Nanobody variants against an Actinomycetota anti-sigma factor

The nanobody covers a mostly helical surface of its target, an anti-sigma factor from Actinomycetota. One stretch is rich in charged side chains, another is largely hydrophobic, and strand and loop residues lie alongside them.

Target sequence: MSIALHLPAKPEYAALARTLAATIAARCELSYDRVEDARLAIDEAFNQVVLNAPADAEIVCTFLEEVGALEFMVQSRTLLESGLPTNTFSWTVLSALADELRATNVDGILTVVARVQEQHNEAA

Starting nanobody: QVQLVESGGALVQPGGSLRLSCAASGFTFRTLSTRWYRQAPGKEREWVAGIKDRSRSISYEDSVKGRFTISRDDARNTVYLQMNSLKPEDTAVYYCAKLVRLSDSGFAQYWGQGTQVTVSS

Backbone model:
């Protein structure tokens, strides 16, 4: 099951992506903290894609919900000549929030995919 | 005041072991992860190992996998790096870093001062 959100590649639309991600993550039966992690992860992914998109681009956010996990994809045309740099602070943040993370740039289309799954914390 | 203090670096022979410690104090923001990096002379700082705060998920750089073990002691607010089967190429200054979520303003990464590990005959 997937849901897609089509937005102009502009920073002011990140709030819509964040809100939908949180709503869908809650439906995936993620705990409050993991819902927050998903919201923050898509916010960071959206901002990185927007930063590198042409002004007239469209961003597509796709959400694949599962019991205990949310996978999202943020995709747009990109001005980057290669993939997102992985030695950046932004990548460090995304990697800390998501359980799986990858970014690709194929034919000028940047795609960021992240998966946030429910985790069982040790007693702490 | 936020502080990270590394300790445990030393001179050891090849094949030896060391345990590094990263003691944290003054952190009031939510911590997302604690990670170890290292910087050898003439090289860029590289990631070595990390542990996520909430899930305790652990990851390692390929060249240290199976030899290094990261662990955490919540009571002491300390993260450890157990380094076994040390090789000369492990010689570096080792740094710990904590990634935190600031309240409304985003994320920050805090660094310790580093501890020297030297593996030599």
């Amino acid at each position: 099951m997937s849901i897609a959100l089509h937005l102009p590649a502009k920073p002011e639309y990140a709030a819509l992506a964040r809100t939908l991600a949180a709503t869908i993550a809650a439906r995936c039966e993620l705990s409050y903290d993991r819902v927050e992690d998903a919201r923050l992860a898509i916010d960071e992914a959206f901002n990185q894609v927007v930063l590198n998109a042409p002004a007239d681009a469209e961003i597509v956010c796709t959400f694949l919900e599962e019991v205990g996990a949310l996978e999202f994809m943020v995709q747009s045309r990109t001005l980057l000549e290669s993939g997102l740099p992985t030695n950046t602070f932004s990548w460090t943040v995304l990697s800390a929030l998501a359980d799986e993370l990858r970014a690709t740039n194929v034919d000028g289309i940047l795609t960021v995919v992240a998966r946030v799954q429910e985790q069982h914390n040790e007693a702490a | 005041q936020v502080q990270l203090v590394e300790s445990g670096g030393a001179l050891v022979q090849p094949g030896g072991s060391l345990r590094l410690s990263c003691a944290a104090s003054g952190f009031t923001f939510r911590t997302l992860s604690t990670r170890w990096y290292r910087q050898a002379p003439g090289k860029e700082r590289e990631w070595v190992a990390g542990i996520k705060d909430r899930s305790r998920s652990i990851s390692y750089e390929d060249s240290v996998k199976g030899r290094f073990t990261i662990s955490r002691d919540d009571a002491r607010n300390t993260v450890y790096l157990q380094m076994n089967s040390l090789k000369p190429e492990d010689t570096a200054v080792y740094y710990c870093a904590k990634l935190v979520r600031l309240s409304d303003s985003g994320f920050a990464q805090y660094w310790g001062q580093g501890t020297q590990v030297t593996v030599s005959s």

Every structure and binding outcome described here is computed, not measured. Residues are numbered sequentially along each chain, without an antibody numbering scheme. Each candidate makes its swaps in the reference, the best nanobody so far, beginning with the sequence above.

1. Q: Arg35 in the binder's CDR1 only grazes target Thr92. What does R35T do? A: Predicted binding is essentially unchanged, and the reference stays. Thr35 makes no lasting contact, which suggests that the arginine's light touch contributes little.

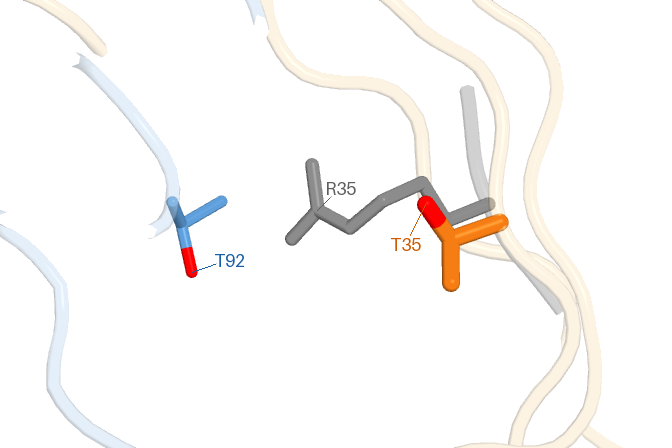
R35T beside target Thr92, with the old side chain in gray, the new one in orange and the target's residues in blue. Dashes in these pictures mark polar contacts in a single prediction; a bond that most other predictions lack is treated as absent in the text.

2. Q: Arg101 in CDR3 rests on target Leu40, close to the target's positively charged Arg39. How does R101K fare? A: Predicted binding is improved, and this becomes the reference. Lys101 keeps the Leu40 contact without the close approach to Arg39, so it probably eases repulsion while remaining positive.

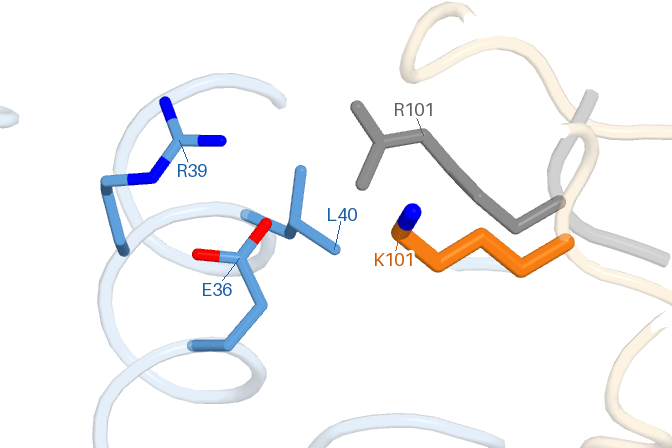
R101K with target Glu36, Arg39 and Leu40.

3. Q: Ser105 in CDR3 has no stable partner on the target. What follows from S105Y? A: Computed binding goes down. Tyr105 lies against target Arg18 and hydrogen-bonds to it, but accommodating the ring may cost the loop more than these contacts return.

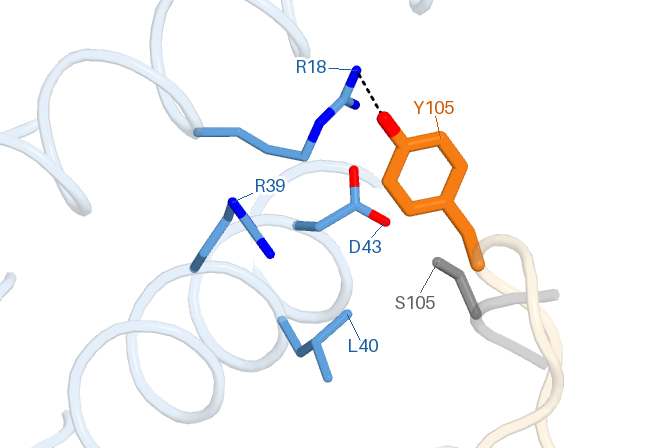
S105Y with target Arg18, Arg39, Leu40 and Asp43.

4. Q: Phe107 in CDR3 sits against the target's hydrophobic Leu40, Phe89, Val93 and Leu97. What happens with F107L? A: The result is a large predicted loss. The nanobody cannot be placed reliably, so its new contacts are unknown. Leucine is also hydrophobic, which hints that shape matters here.

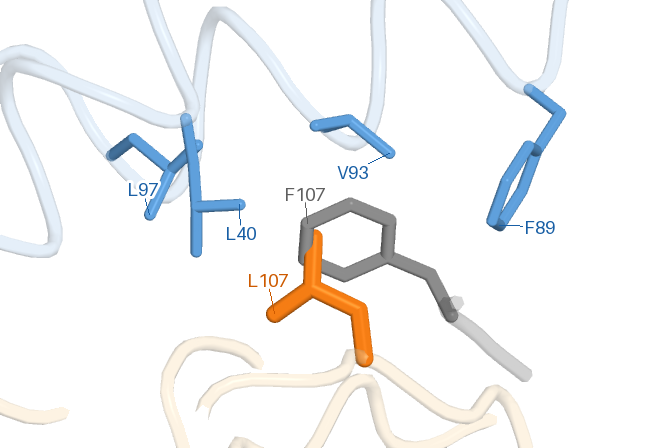
F107L with target Leu40, Phe89, Val93 and Leu97.

5. Q: What does S105F do in place of the binder's unengaged Ser105? A: It is predicted to impair binding. Phe105 touches target Arg18, Leu40 and Asp43, yet added contact again fails to help. With or without a hydroxyl, an aromatic ring seems a poor fit.

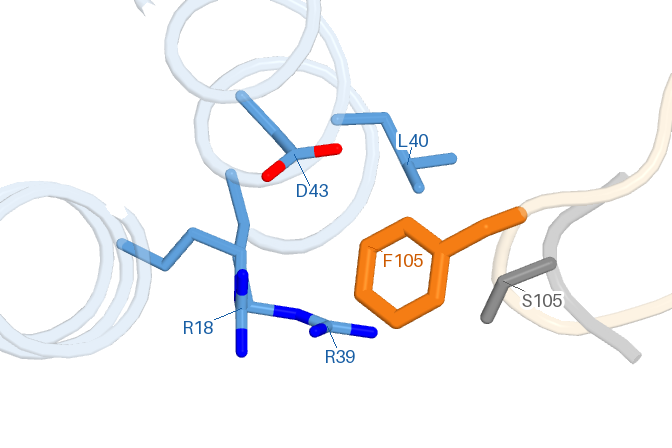
S105F with target Arg18, Arg39, Leu40 and Asp43.

6. Q: F107E replaces the binder's ring on target Leu40, Phe89, Val93 and Leu97 with an acid. What is the effect? A: Predicted binding is greatly reduced, and no dependable model of the complex emerges. Burying a charge among these nonpolar residues would probably be costly.

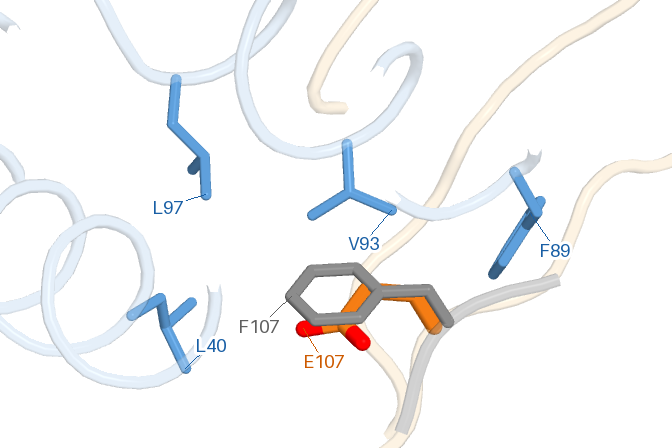
F107E with target Leu40, Phe89, Val93 and Leu97.

7. Q: Arg56 in CDR2 holds no consistent target contact in the reference. How does R56G compare? A: It brings a predicted gain and is carried forward. Gly56 merely brushes target Glu122, so contacts do not explain the result. Added backbone freedom may help the loop settle.

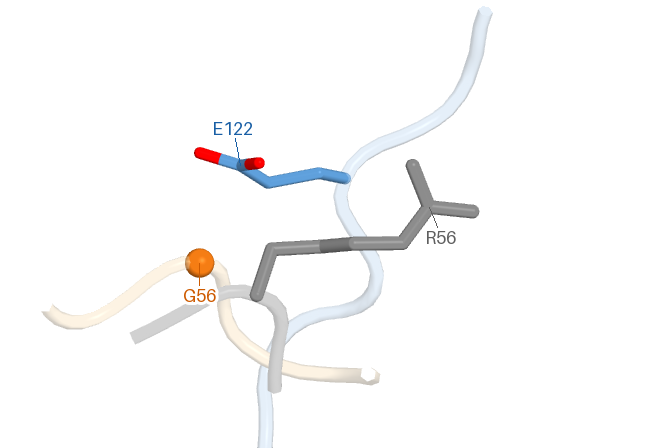
R56G beside target Glu122.

8. Q: The binder's Phe107 still meets target Leu40, Phe89, Val93 and Leu97. What does F107I do? A: Computed binding goes up, giving a new reference. Ile107 retains only the Val93 contact. Meanwhile, target Asp33 trades its salt bridge with binder Arg54 for one with binder Arg30, and Arg54 settles against target Arg34. Isoleucine branches nearer the backbone than leucine, and that shape may let the whole interface seat differently.

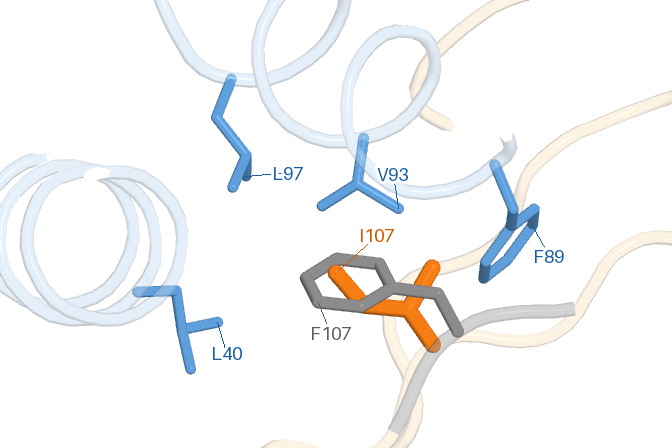
F107I with target Leu40, Phe89, Val93 and Leu97.

9. Q: Thr31 in CDR1 has no regular target partner, while Ser55 in CDR2 leans on target His120. What comes of T31V/S55T? A: The pair is predicted to improve binding, and both swaps enter the reference. Val31 remains unengaged, Thr55 stays on His120, and binder Arg35 gains a hydrogen bond to target Thr92. A subtle adjustment of the loops is plausible, but neither swap can be credited alone.

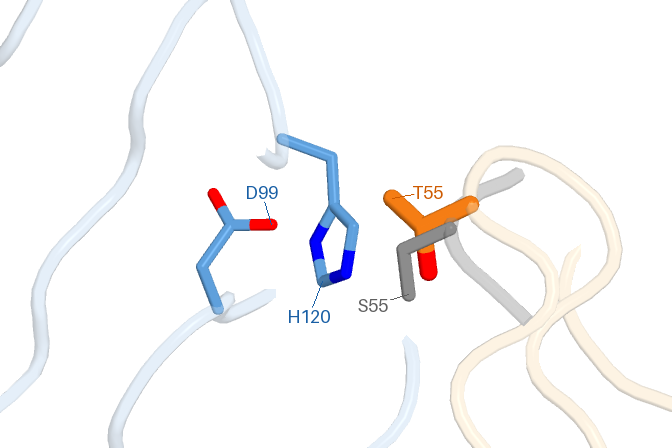
S55T with target Asp99 and His120.

10. Q: Arg30 in CDR1 touches target Asp33 and forms a salt bridge with target Asp37, while binder Ile107 rests on target Val93. How does R30S/I107L fare? A: Computed binding falls sharply. Ser30 holds neither aspartate, though Leu107 still reaches Val93. Hydrogen bonds from binder Arg35 to target Thr92 and from binder Arg54 to the target's Glu118 backbone also disappear. The lost charge pairing is a likely contributor, but this candidate cannot separate the swaps.

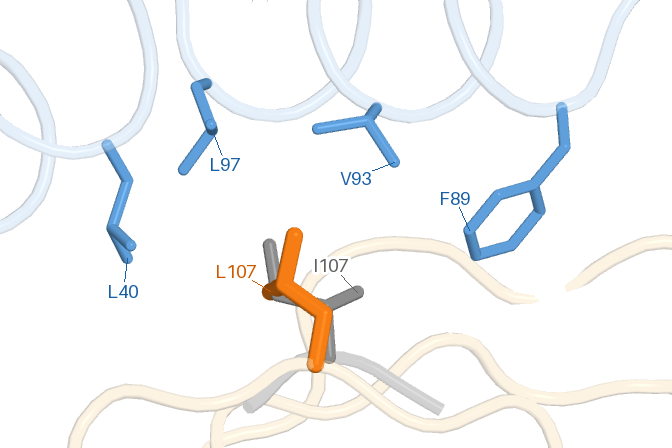
I107L with target Leu40, Phe89, Val93 and Leu97.

11. Q: Leu99 in CDR3 nestles against target Phe89, Thr92 and Val93. What is the effect of L99F? A: A large predicted loss follows. Phe99 keeps Phe89 and Thr92 but loses Val93, suggesting that a flat ring follows this helical surface less well than leucine does.

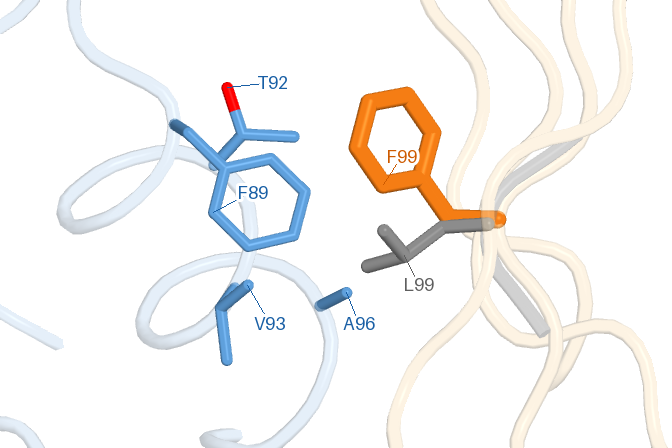
L99F with target Phe89, Thr92, Val93 and Ala96.

12. Q: In CDR2, Lys52 hydrogen-bonds to the target backbone at Ser95 and Ala98. Nearby Arg54 does so at Gln117 and Glu118, forms a salt bridge with target Asp99, and lies against the like-charged target Arg34. What does K52L/R54A do? A: Predicted binding is severely reduced, with no trustworthy placement of the nanobody. Neither new side chain can donate a hydrogen bond, so this polar network is presumably lost. Each swap's share is unknown.

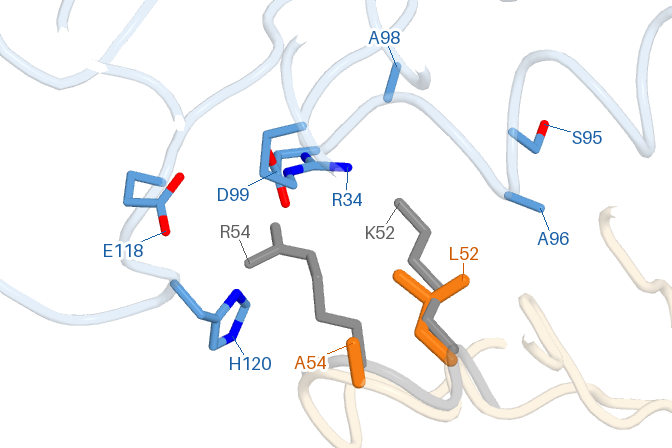
K52L/R54A laid onto the earlier design's pose, with target Arg34, Ser95, Ala98, Asp99 and Glu118 among the residues drawn.

13. Q: Ser33 in CDR1 just skims target Ala96, and binder Lys101 lies on target Leu40. What happens with S33V/K101H? A: Computed binding drops steeply. Val33 sits against Ala96, His101 keeps Leu40, and binder Arg30 gains a hydrogen bond to the target's Asp33 backbone. However, binder Arg54 loses its bond to target Gln117, and binder Leu99 leaves target Thr92. Either swap, or both, may displace these other contacts.

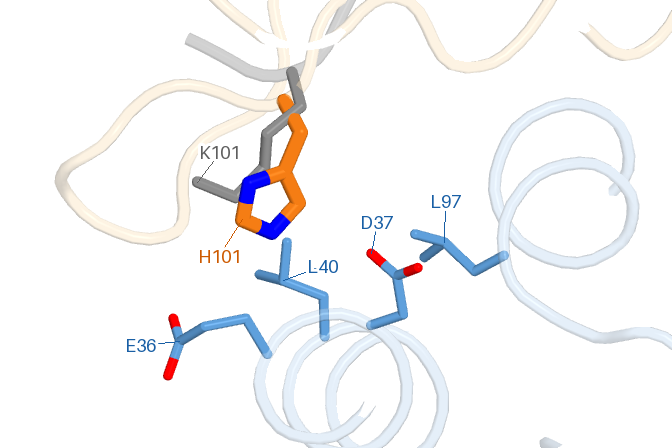
K101H with target Glu36, Asp37, Leu40 and Leu97.

14. Q: Leu32 in CDR1 contacts target Leu97. How does L32P compare? A: It is predicted to impair binding greatly. Pro32 still touches Leu97, and binder Lys101 gains a salt bridge with target Asp37, but binder Arg30 now approaches the positive target Arg34. Proline's constrained backbone may distort the loop.

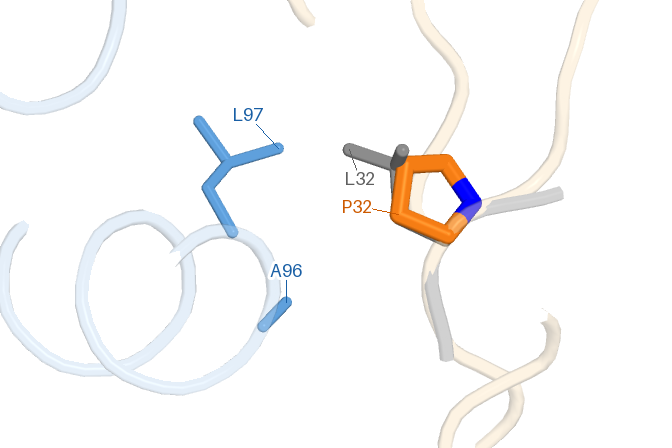
L32P with target Ala96 and Leu97.

15. Q: In the current reference, binder Ser105 hydrogen-bonds to target Arg39. What follows from S105G? A: Predicted binding is reduced. Gly105 lacks that bond and scarcely reaches target Leu40. Binder Leu32 also leaves target Leu97, and binder Arg35 loses its bond to target Thr92. Taken with the aromatic swaps, this suggests that serine offers a useful balance of small size, polarity and backbone restraint.

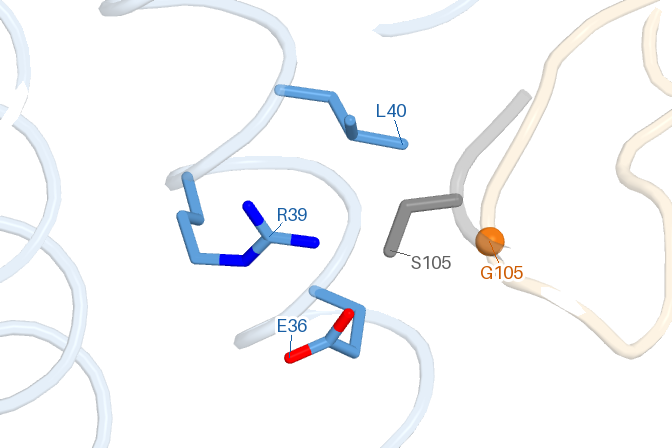
S105G with target Glu36, Arg39 and Leu40.

16. Q: What does R30S do alone, replacing the binder arginine that meets target Asp33 and Asp37? A: The predicted loss is large. Ser30 has no lasting contact, and the hydrogen bonds from binder Arg35 to target Thr92 and from binder Arg54 to target Gln117 vanish. Binder Lys101 picks up Asp37, apparently without compensating. This swap could account for the R30S/I107L result, leaving the effect of I107L unresolved.

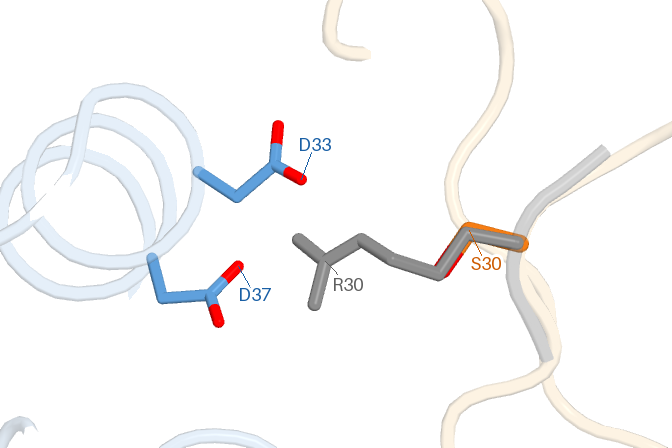
R30S with target Asp33 and Asp37.

17. Q: Binder Arg35 now rests on target Thr92 and hydrogen-bonds to it. What is the effect of R35S? A: Computed binding holds about level, and the reference stays. Ser35 gives up both interactions, so, as with threonine here, the arginine appears dispensable.

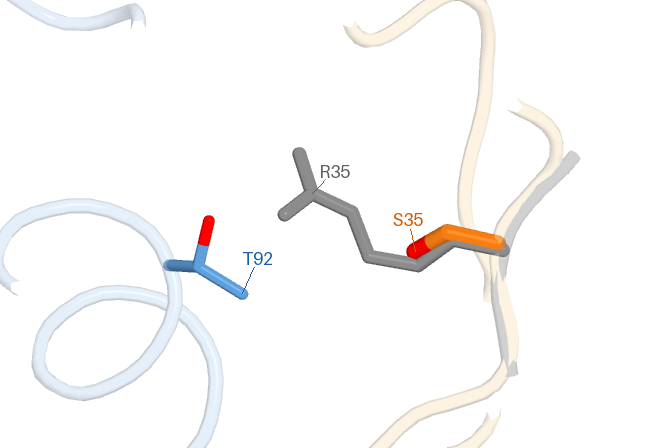
R35S beside target Thr92.

The best design overall is candidate 9, which carries T31V/S55T/R56G/R101K/F107I and shows a large predicted gain over the start. Its interface is modelled with confidence.

Final nanobody: QVQLVESGGALVQPGGSLRLSCAASGFTFRVLSTRWYRQAPGKEREWVAGIKDRTGSISYEDSVKGRFTISRDDARNTVYLQMNSLKPEDTAVYYCAKLVKLSDSGIAQYWGQGTQVTVSS

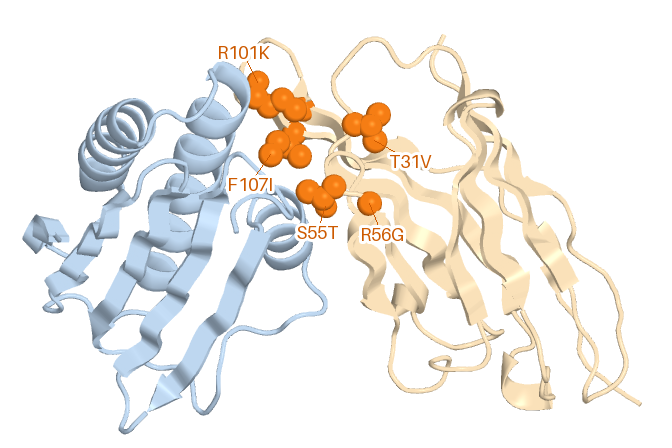
The whole final complex, with the target in pale blue, the binder in pale orange and the side chains that differ from the start as orange spheres.

Against this target, the predictions favor long, positive side chains facing acids and exposed backbone. Binder Arg30, paired with target Asp37, has the most direct support. Binder Lys52 and Arg54, tested only together, supply hydrogen bonds to the target backbone and a salt bridge to target Asp99. At binder position 101, near target Arg39, lysine is preferred to arginine.

On the hydrophobic stretch, the predictions favor aliphatic side chains of particular shapes: binder Leu32 on target Leu97, binder Leu99 across target Phe89, Thr92 and Val93, and binder Ile107 on that same valine. Elsewhere in the binder, they favor a small, polar serine at 105, glycine at 56, and Val31 together with Thr55, while position 35 accepts arginine, threonine or serine.

The binder changes they disfavor are removing the basic side chain at 30 or the pair at 52 and 54, and placing proline at 32, phenylalanine at 99, an aromatic ring or glycine at 105, leucine or glutamate at 107, or Val33 together with His101. On this surface, well-placed charge and side-chain shape are better guides to predicted binding than the number of contacts a residue makes.